The target is a putative membrane protein from Parapedobacter.

Target sequence: MKKKEKKQMKKINLLWLVMPCVLLAGACDDDDDDRVDRMQNQEFVTLAASSNRFEIEAGELAGEQGADDRVIEYGNHMVMDHGMAGTELAALATAKGWNMPNDLLEKEREMLEDLMVLEGAAFDQEFARKMVISHEEAVSLFERASGPEGVLDEELREWAAGKLPTLRAHLEDARALNAQINP

Starting nanobody (VHH) sequence: EVQLVESGGGVVQPGRSLRLSCAASGFTLSDYYMHWVRQAPGKGLEWIGNINRKGRTNYNPSLKSLVTISRDDSTNTLYLQMNSLRAEDTAIYYCARFGGGYLDRDSSDGFGHYWGKGTLVTVSS

In silico complex, binder last:
């Protein structure tokens, strides 16, 4: 009971700060004033933490439920690189007083649940597709965070910018993997 | 409650070996990938390696010949064996659980990114 309430409280805080204003505002037509909302530090930390944790969890699943060696190896690479990124983000969040959520956001949770029920070739196929989707989203998120309308904290912005080359390489590799697994 | 406590750090002469320990509580080590990470003075975090749920290890290629990760499931303890220590191995060493276990026994708690407070290793004559 208490855990469910805490998860709802975190979801409510997260949705209030991030989802209603930014994602729903995509339907707003009068962007000429100040419609390009600056991404808040906490908003980025929350989104990046969930994205990053999904890659770690999915990469671990690939090592155990995947069949194709290329899928398994890509998954190991995700665990290594995103594990390090997560440690760095957690250290920044601690130093700056930001909240590093322990839960996946709904989108990442659904993607992970889709993978957890699969094994073998079916796992490989969906993993490759999910890796493309998640890295396209991650590159977009980090580009926004490090761009002109990005986070104000200089260290966080520099961290986000520093991750982009790796995320782009991961995306390129995910696309190659997906072409091989899902021709 | 998840806790990770590193120990075994201290001052050691170059060329010697050292084994670090990480005592875990609040979860079963073998249900998760477990990692060792270090931070040298003035440097960023450096991943050392991990051990997966089945006991298979992966290492940072630059450190592969110098380190061995193991765990003892009966004591719920993770180990890092370091050999032929050099001055550049001076760092704070952390064990970490980056995520994992979405559907394990504590799935209602979400996914934790847990790390200890670290143990300092100083390699000097």
């Amino acid at each position: 009971m208490k855990k469910k309430e805490k998860k709802q409280m975190k979801k409510i805080n997260l949705l209030w700060l991030v989802m209603p204003c930014v994602l729903l505002a995509g339907a707003c037509d009068d962007d000429d004033d100040d419609r390009v909302d600056r991404m808040q530090n906490q908003e980025f930390v929350t989104l990046a933490a969930s994205s990053n944790r999904f890659e770690i969890e999915a990469g671990e699943l690939a090592g155990e439920q995947g069949a194709d060696d290329r899928v398994i190896e890509y998954g190991n690479h995700m665990v290594m690189d995103h594990g390090m990124a997560g440690t760095e983000l957690a250290a920044l969040a601690t130093a700056k007083g930001w909240n590093m959520p322990n839960d996946l956001l709904e989108k990442e949770r659904e993607m992970l649940e889709d993978l957890m029920v699969l094994e073998g070739a079916a796992f490989d196929q969906e993993f490759a597709r999910k890796m493309v989707i998640s890295h396209e989203e991650a590159v977009s998120l980090f580009e926004r965070a490090s761009g002109p309308e990005g986070v104000l904290d200089e260290e966080l912005r520099e961290w986000a910018a520093g991750k982009l080359p790796t995320l782009r390489a991961h995306l390129e590799d995910a696309r190659a993997l997906n072409a091989q697994i899902n021709p | 409650e998840v806790q990770l406590v590193e120990s075994g750090g201290g001052v050691v002469q170059p060329g010697r070996s050292l084994r670090l320990s990480c005592a875990a509580s609040g979860f079963t080590l073998s249900d998760y990938y477990m990692h060792w990470v270090r931070q040298a003075p003035g440097k960023g975090l450096e991943w050392i390696g991990n051990i997966n749920r089945k006991g298979r290890t992966n290492y940072n290629p630059s450190l592969k010949s110098l380190v061995t990760i193991s765990r003892d499931d009966s004591t719920n303890t993770l180990y890092l064996q370091m050999n032929s220590l050099r001055a550049e191995d001076t760092a704070i060493y952390y064990c970490a659980r980056f995520g994992g276990g979405y559907l394990d026994r504590d799935s209602s708690d979400g996914f934790g990114h847990y790390w200890g407070k670290g143990t300092l290793v100083t390699v000097s004559s």

Every structure here, and every call on whether a change strengthens, weakens or preserves binding, comes from computation rather than measurement.

The first mutant is Y33R+G99N, and its reference is the starting design. In the binder, Y33 of CDR1 rests against target E60, while G99 of CDR3 only grazes target I56 and E57. For this mutant, the interface is predicted to bind far worse. No reliable pose emerges, so there are no new contacts to read. Losing the aromatic ring or crowding the space beside the glycine could each be responsible, and neither change is kept.

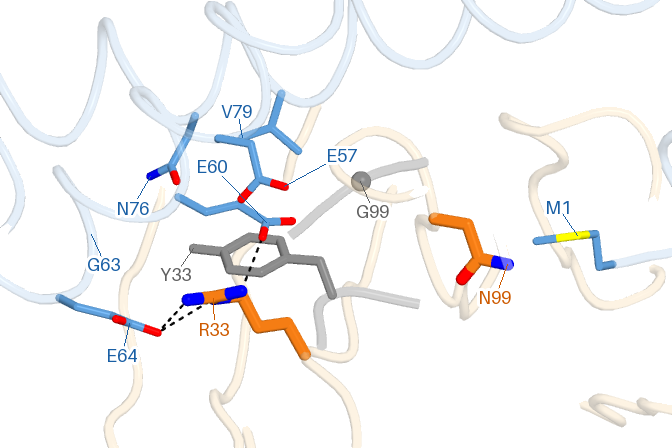
Y33R+G99N, with old side chains in gray, new ones in orange and target residues, including E57, E60 and E64, in blue. Only one of the repeated predictions is pictured each time, with dashes for its possible hydrogen bonds; only those that persist from model to model count as bonds in the text.

G112A+H113D changes two neighbors in CDR3, where G112 lightly touches target R53 and H113 lies against target G86 and T87. When you put the pair into the binder, predicted affinity holds. A112 has no stable contact and D113 just brushes T87. The binder shifts, bringing its F111 onto target P101 but breaking the salt bridge from its own R53 to target E60. These effects may cancel, and the reference stays.

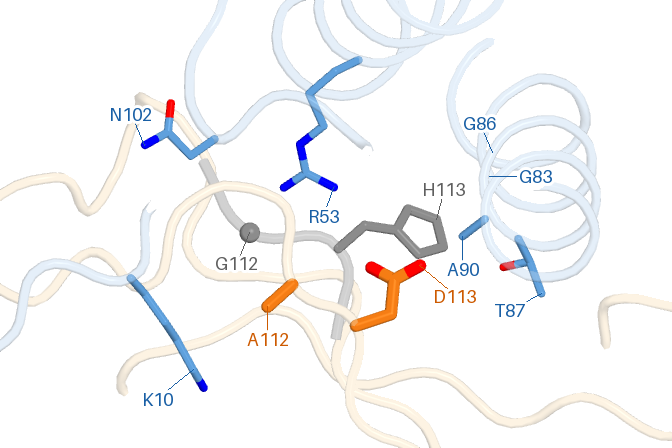
G112A+H113D, with target R53, G86 and T87.

Y33F removes the hydroxyl from the CDR1 ring that lies on target E60. This mutant's computed binding is on par with that of the reference. F33 still covers E60, although the pose moves and binder R53 loses its salt bridge to that glutamate. The hydroxyl seems dispensable in this background, but removing it brings no advantage, and Y33 remains.

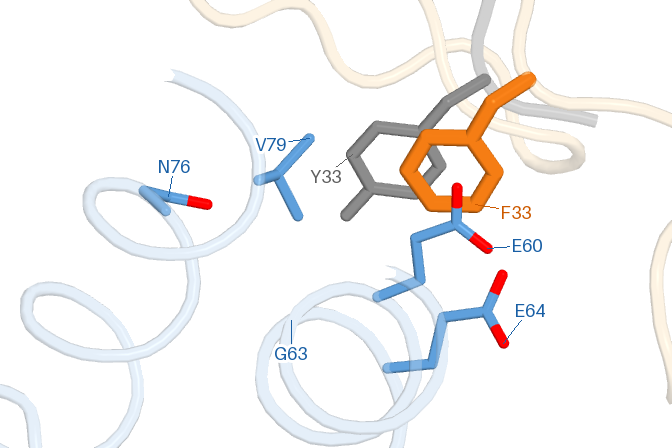
Y33F, with target E60, G63 and E64.

H113N replaces the CDR3 imidazole that sits against target G86 and T87 with a smaller amide. Swap it in and the nanobody is expected to bind just like the reference. In an adjusted pose, N113 hydrogen-bonds to target R53. A polar contact apparently makes up for the lost packing, and the change is not adopted here.

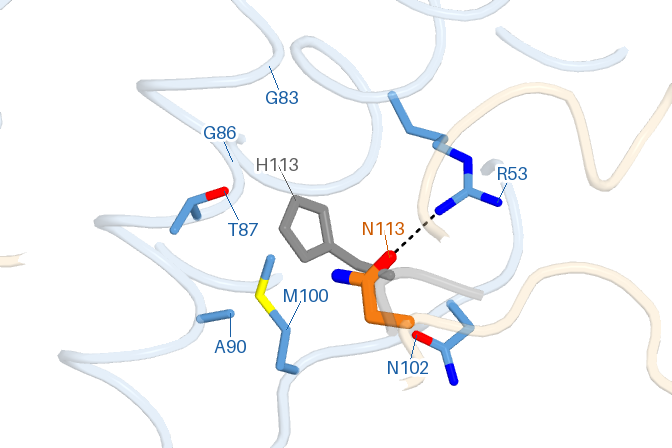
H113N, with target R53, G86 and T87.

The binder is next altered by G110P, at a CDR3 glycine that skims target loop residues N102 and D103. Its modelled grip is kept as it was. The pose shifts, and P110 makes only a glancing contact with N102. The loop seems to accept proline's restricted backbone without gaining useful packing, so the reference is unchanged.

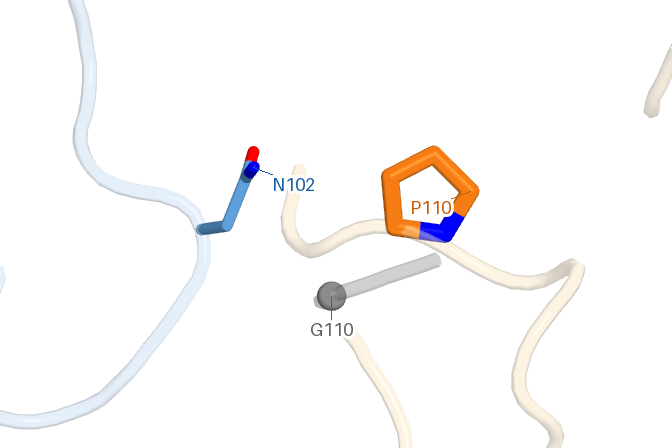
G110P near target N102, with the old binder laid onto the new pose.

G100H adds a side chain to a CDR3 glycine whose backbone hydrogen-bonds to target E57. For this mutant, the predicted interface binds worse, and the binder cannot be placed with confidence. A backbone this close to the target helix probably leaves little room for an imidazole, or needs a conformation that favors glycine. G100 stays.

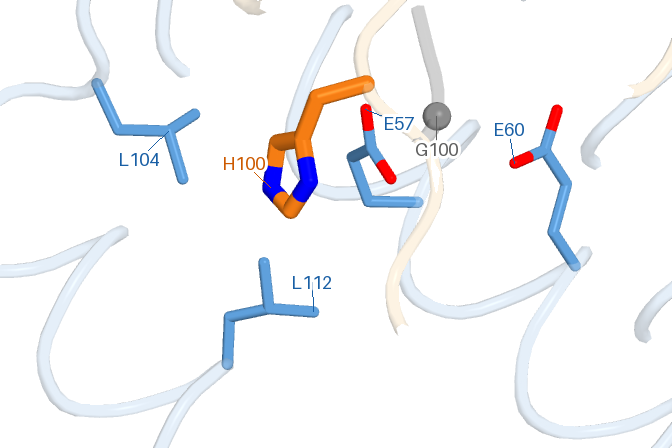
G100H laid onto the earlier design's pose, with target E57, E60, L104 and L112.

H113S puts a small hydroxyl side chain in place of the histidine lying on target G86 and T87. When you make this change, computed affinity stays level. S113 hardly reaches T87. As the pose moves, binder F111 gains packing against target P101, N102 and D103, while binder R53 loses its salt bridge to target E60. This looks like an even trade, and the serine is not retained.

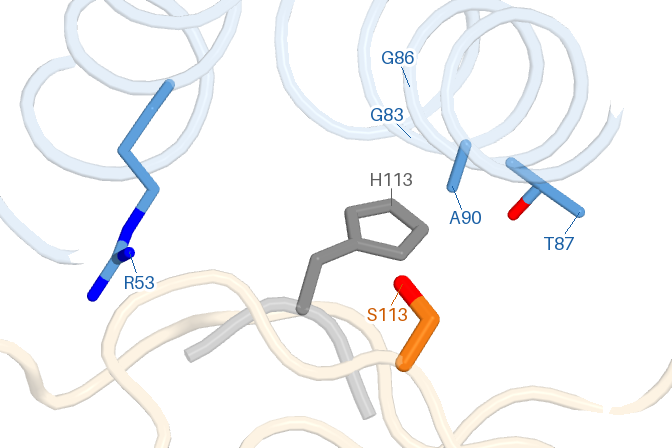
H113S, with target G83, G86 and T87.

F111W enlarges the CDR3 aromatic that leans on target R53. Binding for this mutant is predicted to match the reference. In a shifted pose, W111 lies against target R53, N102 and L104 and makes a backbone hydrogen bond to that arginine. However, binder Y102 leaves L104, and the salt bridge between binder R53 and target E60 opens. The larger ring may simply redistribute contacts, and F111 is kept.

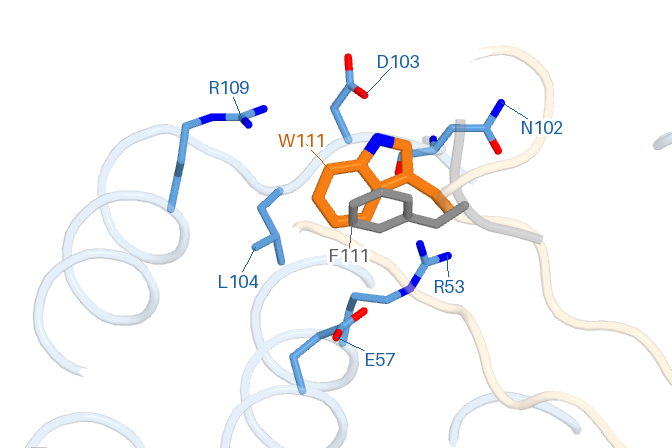
F111W near target R53, N102 and L104, with the old binder laid onto the new pose.

H35W+F98W+L103F enlarges three binder residues. H35 in CDR1 grazes target V79, while F98 and L103 in CDR3 rest on target G83 and M116, respectively. Swap in all three and the nanobody ends up a weaker binder in the prediction, with no dependable pose. The added bulk may keep it from seating against the helices, though no single change can be blamed. All three are dropped.

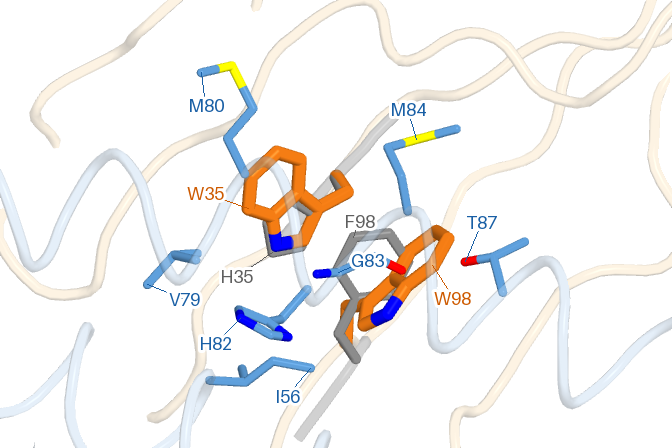
H35W+F98W laid onto the earlier design's pose, with target V79, M80, G83 and M84.

The binder is altered by G110D, which adds a negative charge where glycine lightly touches target N102 and D103. Its predicted grip is unchanged. D110 finds no lasting partner, and the pose shifts so that binder F111 meets N102 while binder Y102 leaves target M116. The aspartate apparently has little to do at the interface and is not carried forward.

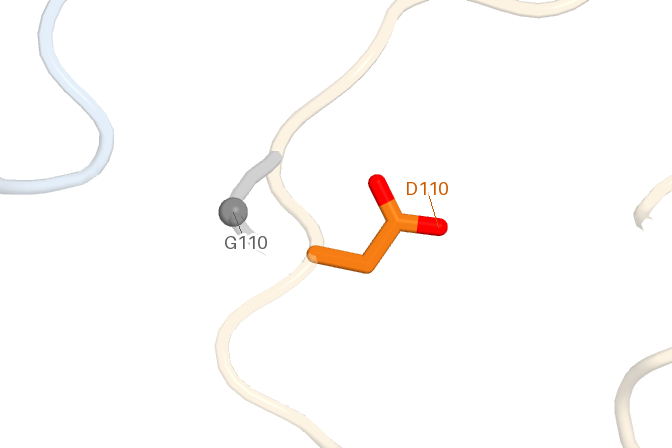
G110D, with the old binder laid onto the new pose and no target residue close enough to draw.

H35I puts a branched hydrophobic side chain at the CDR1 position that just reaches target V79. For this mutant, the interface is computed to bind worse. No trustworthy pose is available to explain the loss. Histidine's polarity or flat shape may matter more than its slight contact suggests, which would also fit the earlier mutant containing H35W. H35 stays.

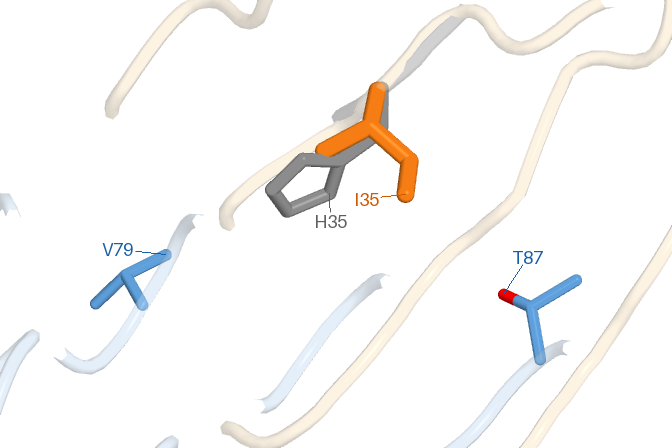
H35I laid onto the earlier design's pose, with target V79 and T87.

N58S+G110P+H113N joins a CDR2 change to two CDR3 changes already tried singly. Binder N58 grazes target N76, G110 skims target N102 and D103, and H113 lies on target G86 and T87. When you put all three into the binder, predicted affinity rises, and this mutant becomes the reference.

The new side chains touch little: S58 brushes N76, P110 has no stable contact, and N113 is only loosely against G86 and T87. The pose shifts, however, so that binder F111 meets N102 and framework W115 hydrogen-bonds to T87, while binder R53 gives up its salt bridge to target E60. The gain may come from this reseating. N58S is not tested alone, so its effect cannot be separated from that of the combination.

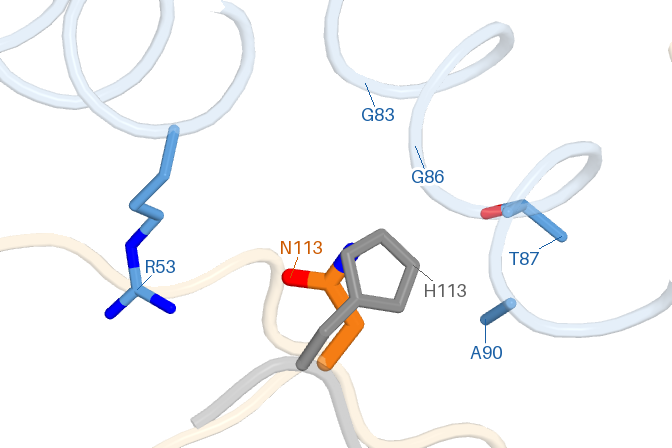
H113N, with target R53, G83, G86 and T87.

G101S+Y102I changes two CDR3 residues whose backbones both hydrogen-bond to target E57 in the new reference. Y102 also lies against target L104, R109 and L112. This mutant's modelled binding is on par with that of the reference. Both backbone bonds disappear and S101 only grazes E57, but I102 nestles against target R109, L112, E113 and M116. Aliphatic packing along this helix may offset the lost bonds. The pair is not kept.

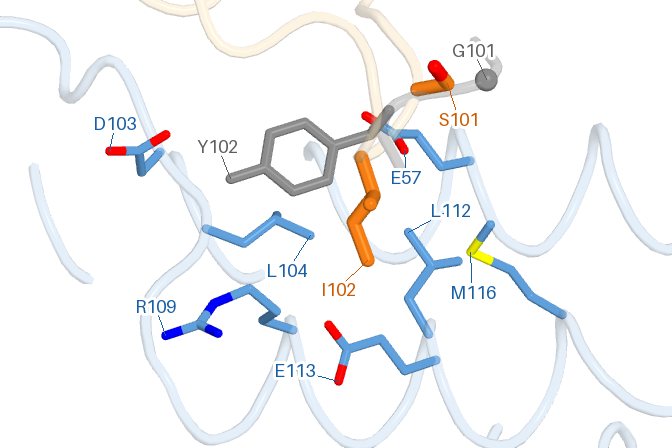
G101S+Y102I, with target E57, R109, L112, E113 and M116.

D106G+G112A removes a CDR3 aspartate with no lasting target contact and adds a methyl group to the glycine that brushes target R53. Swap in the pair and the nanobody ends up a stronger predicted binder, making this the new reference. G106 still has no steady partner, and A112 still only brushes R53. Elsewhere, the backbones of binder F98 and G99 gain hydrogen bonds to target R53 and E60, respectively, and binder P110 settles on target N102, while binder G101 loses its bond to target E57.

The benefit probably comes through the shape of the loop. G112A gave no gain alongside H113D in the starting background, and neither of the present changes is tested alone.

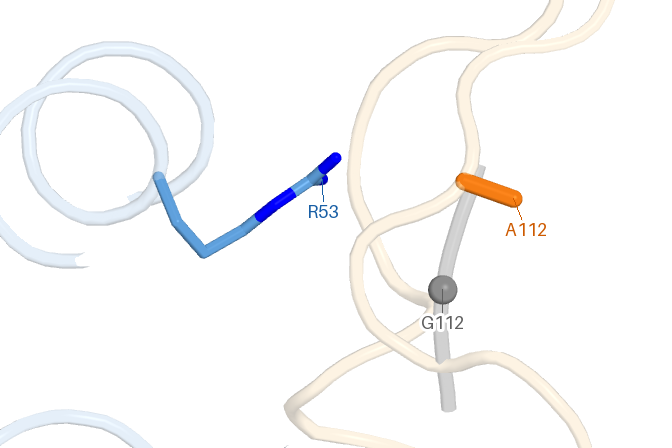
G112A, with target R53.

The binder is then altered by F98L, at a CDR3 residue that lies on target V79 and G83 and bonds through its backbone to target R53. Its computed grip is thereby tightened, and the mutant becomes the reference. L98 keeps the backbone bond and the V79 contact but no longer presses on G83. No new contact explains the gain, though leucine may fit against the helix with less crowding than a rigid ring.

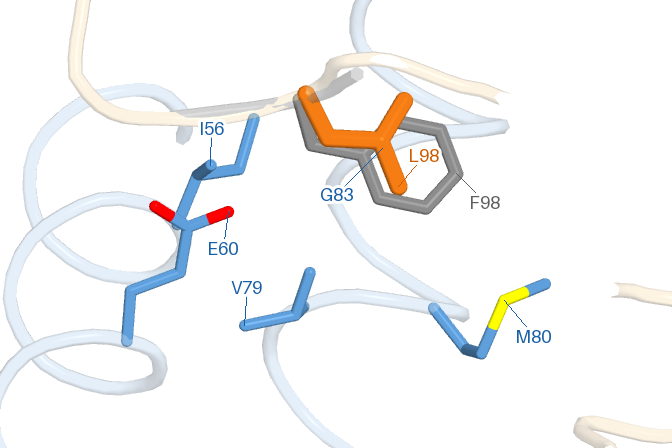
F98L, with target I56, V79 and G83.

R53K+L98F replaces the binder's CDR2 arginine, which forms a salt bridge with target E64, and restores the ring where L98 contacts target V79 and bonds to target R53. For this mutant, the interface is predicted to bind worse. K53 rests against E64 without a salt bridge, and F98 keeps the backbone bond but lies on target G83 instead of V79. Binder S58, G100 and G101 gain hydrogen bonds to target N76, E60 and E57, respectively. Meanwhile, binder H35 loses its bond to E60 and framework W47 leaves N76.

Undoing F98L probably explains at least part of the loss, while the lysine's share is unknown. Neither change is kept.

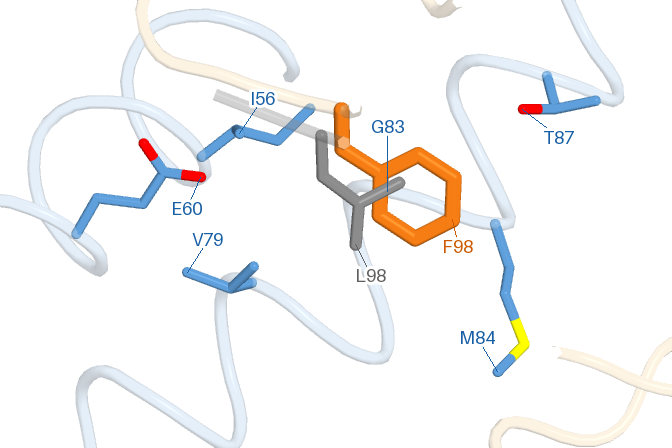
L98F, with target V79, G83 and M84.

The best design overall carries N58S+F98L+D106G+G110P+G112A+H113N. It has a confidently modelled interface and is predicted to bind far better than the starting design.

Final sequence: EVQLVESGGGVVQPGRSLRLSCAASGFTLSDYYMHWVRQAPGKGLEWIGNINRKGRTSYNPSLKSLVTISRDDSTNTLYLQMNSLRAEDTAIYYCARLGGGYLDRGSSDPFANYWGKGTLVTVSS

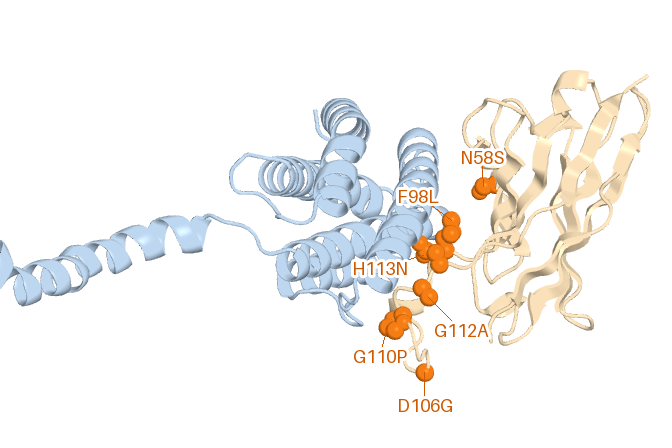
The whole final complex, with the target in pale blue, the binder in pale orange and side chains that differ from the start as orange spheres.

Against this target, the predictions favor a CDR3 whose backbone lies close to the charged helix carrying target R53, E57 and E60. Binder L98, G99, G100 and Y102 all hydrogen-bond to it through the main chain, with leucine preferred over phenylalanine at 98 and glycine the safest choice at 99 and 100. Polar binder side chains complete this patch: Y33 covers target E60 and E64, H35 bonds to E60, and the CDR2 arginine pairs with E64.

Around it, the models favor sizeable hydrophobic side chains. Binder F111 spans target A49, S50, R53 and the loop from P101 to L104, while binder Y102 and L103 reach target L112 and M116, respectively. Tryptophan at 111 is tolerated without benefit, as is isoleucine at 102 together with G101S. Framework V37, L45, W47 and W115, none of them varied, cover target M80 and M84. Binder N113 adds hydrogen bonds to target R53 and the G83 backbone, although that position accepts several polar residues.

The predictions argue against G100H and H35I, and against the combinations Y33R+G99N, H35W+F98W+L103F and R53K+L98F. They favor keeping N58S+G110P+H113N and D106G+G112A as sets, since these seem to help mainly by seating the rest of the interface more closely.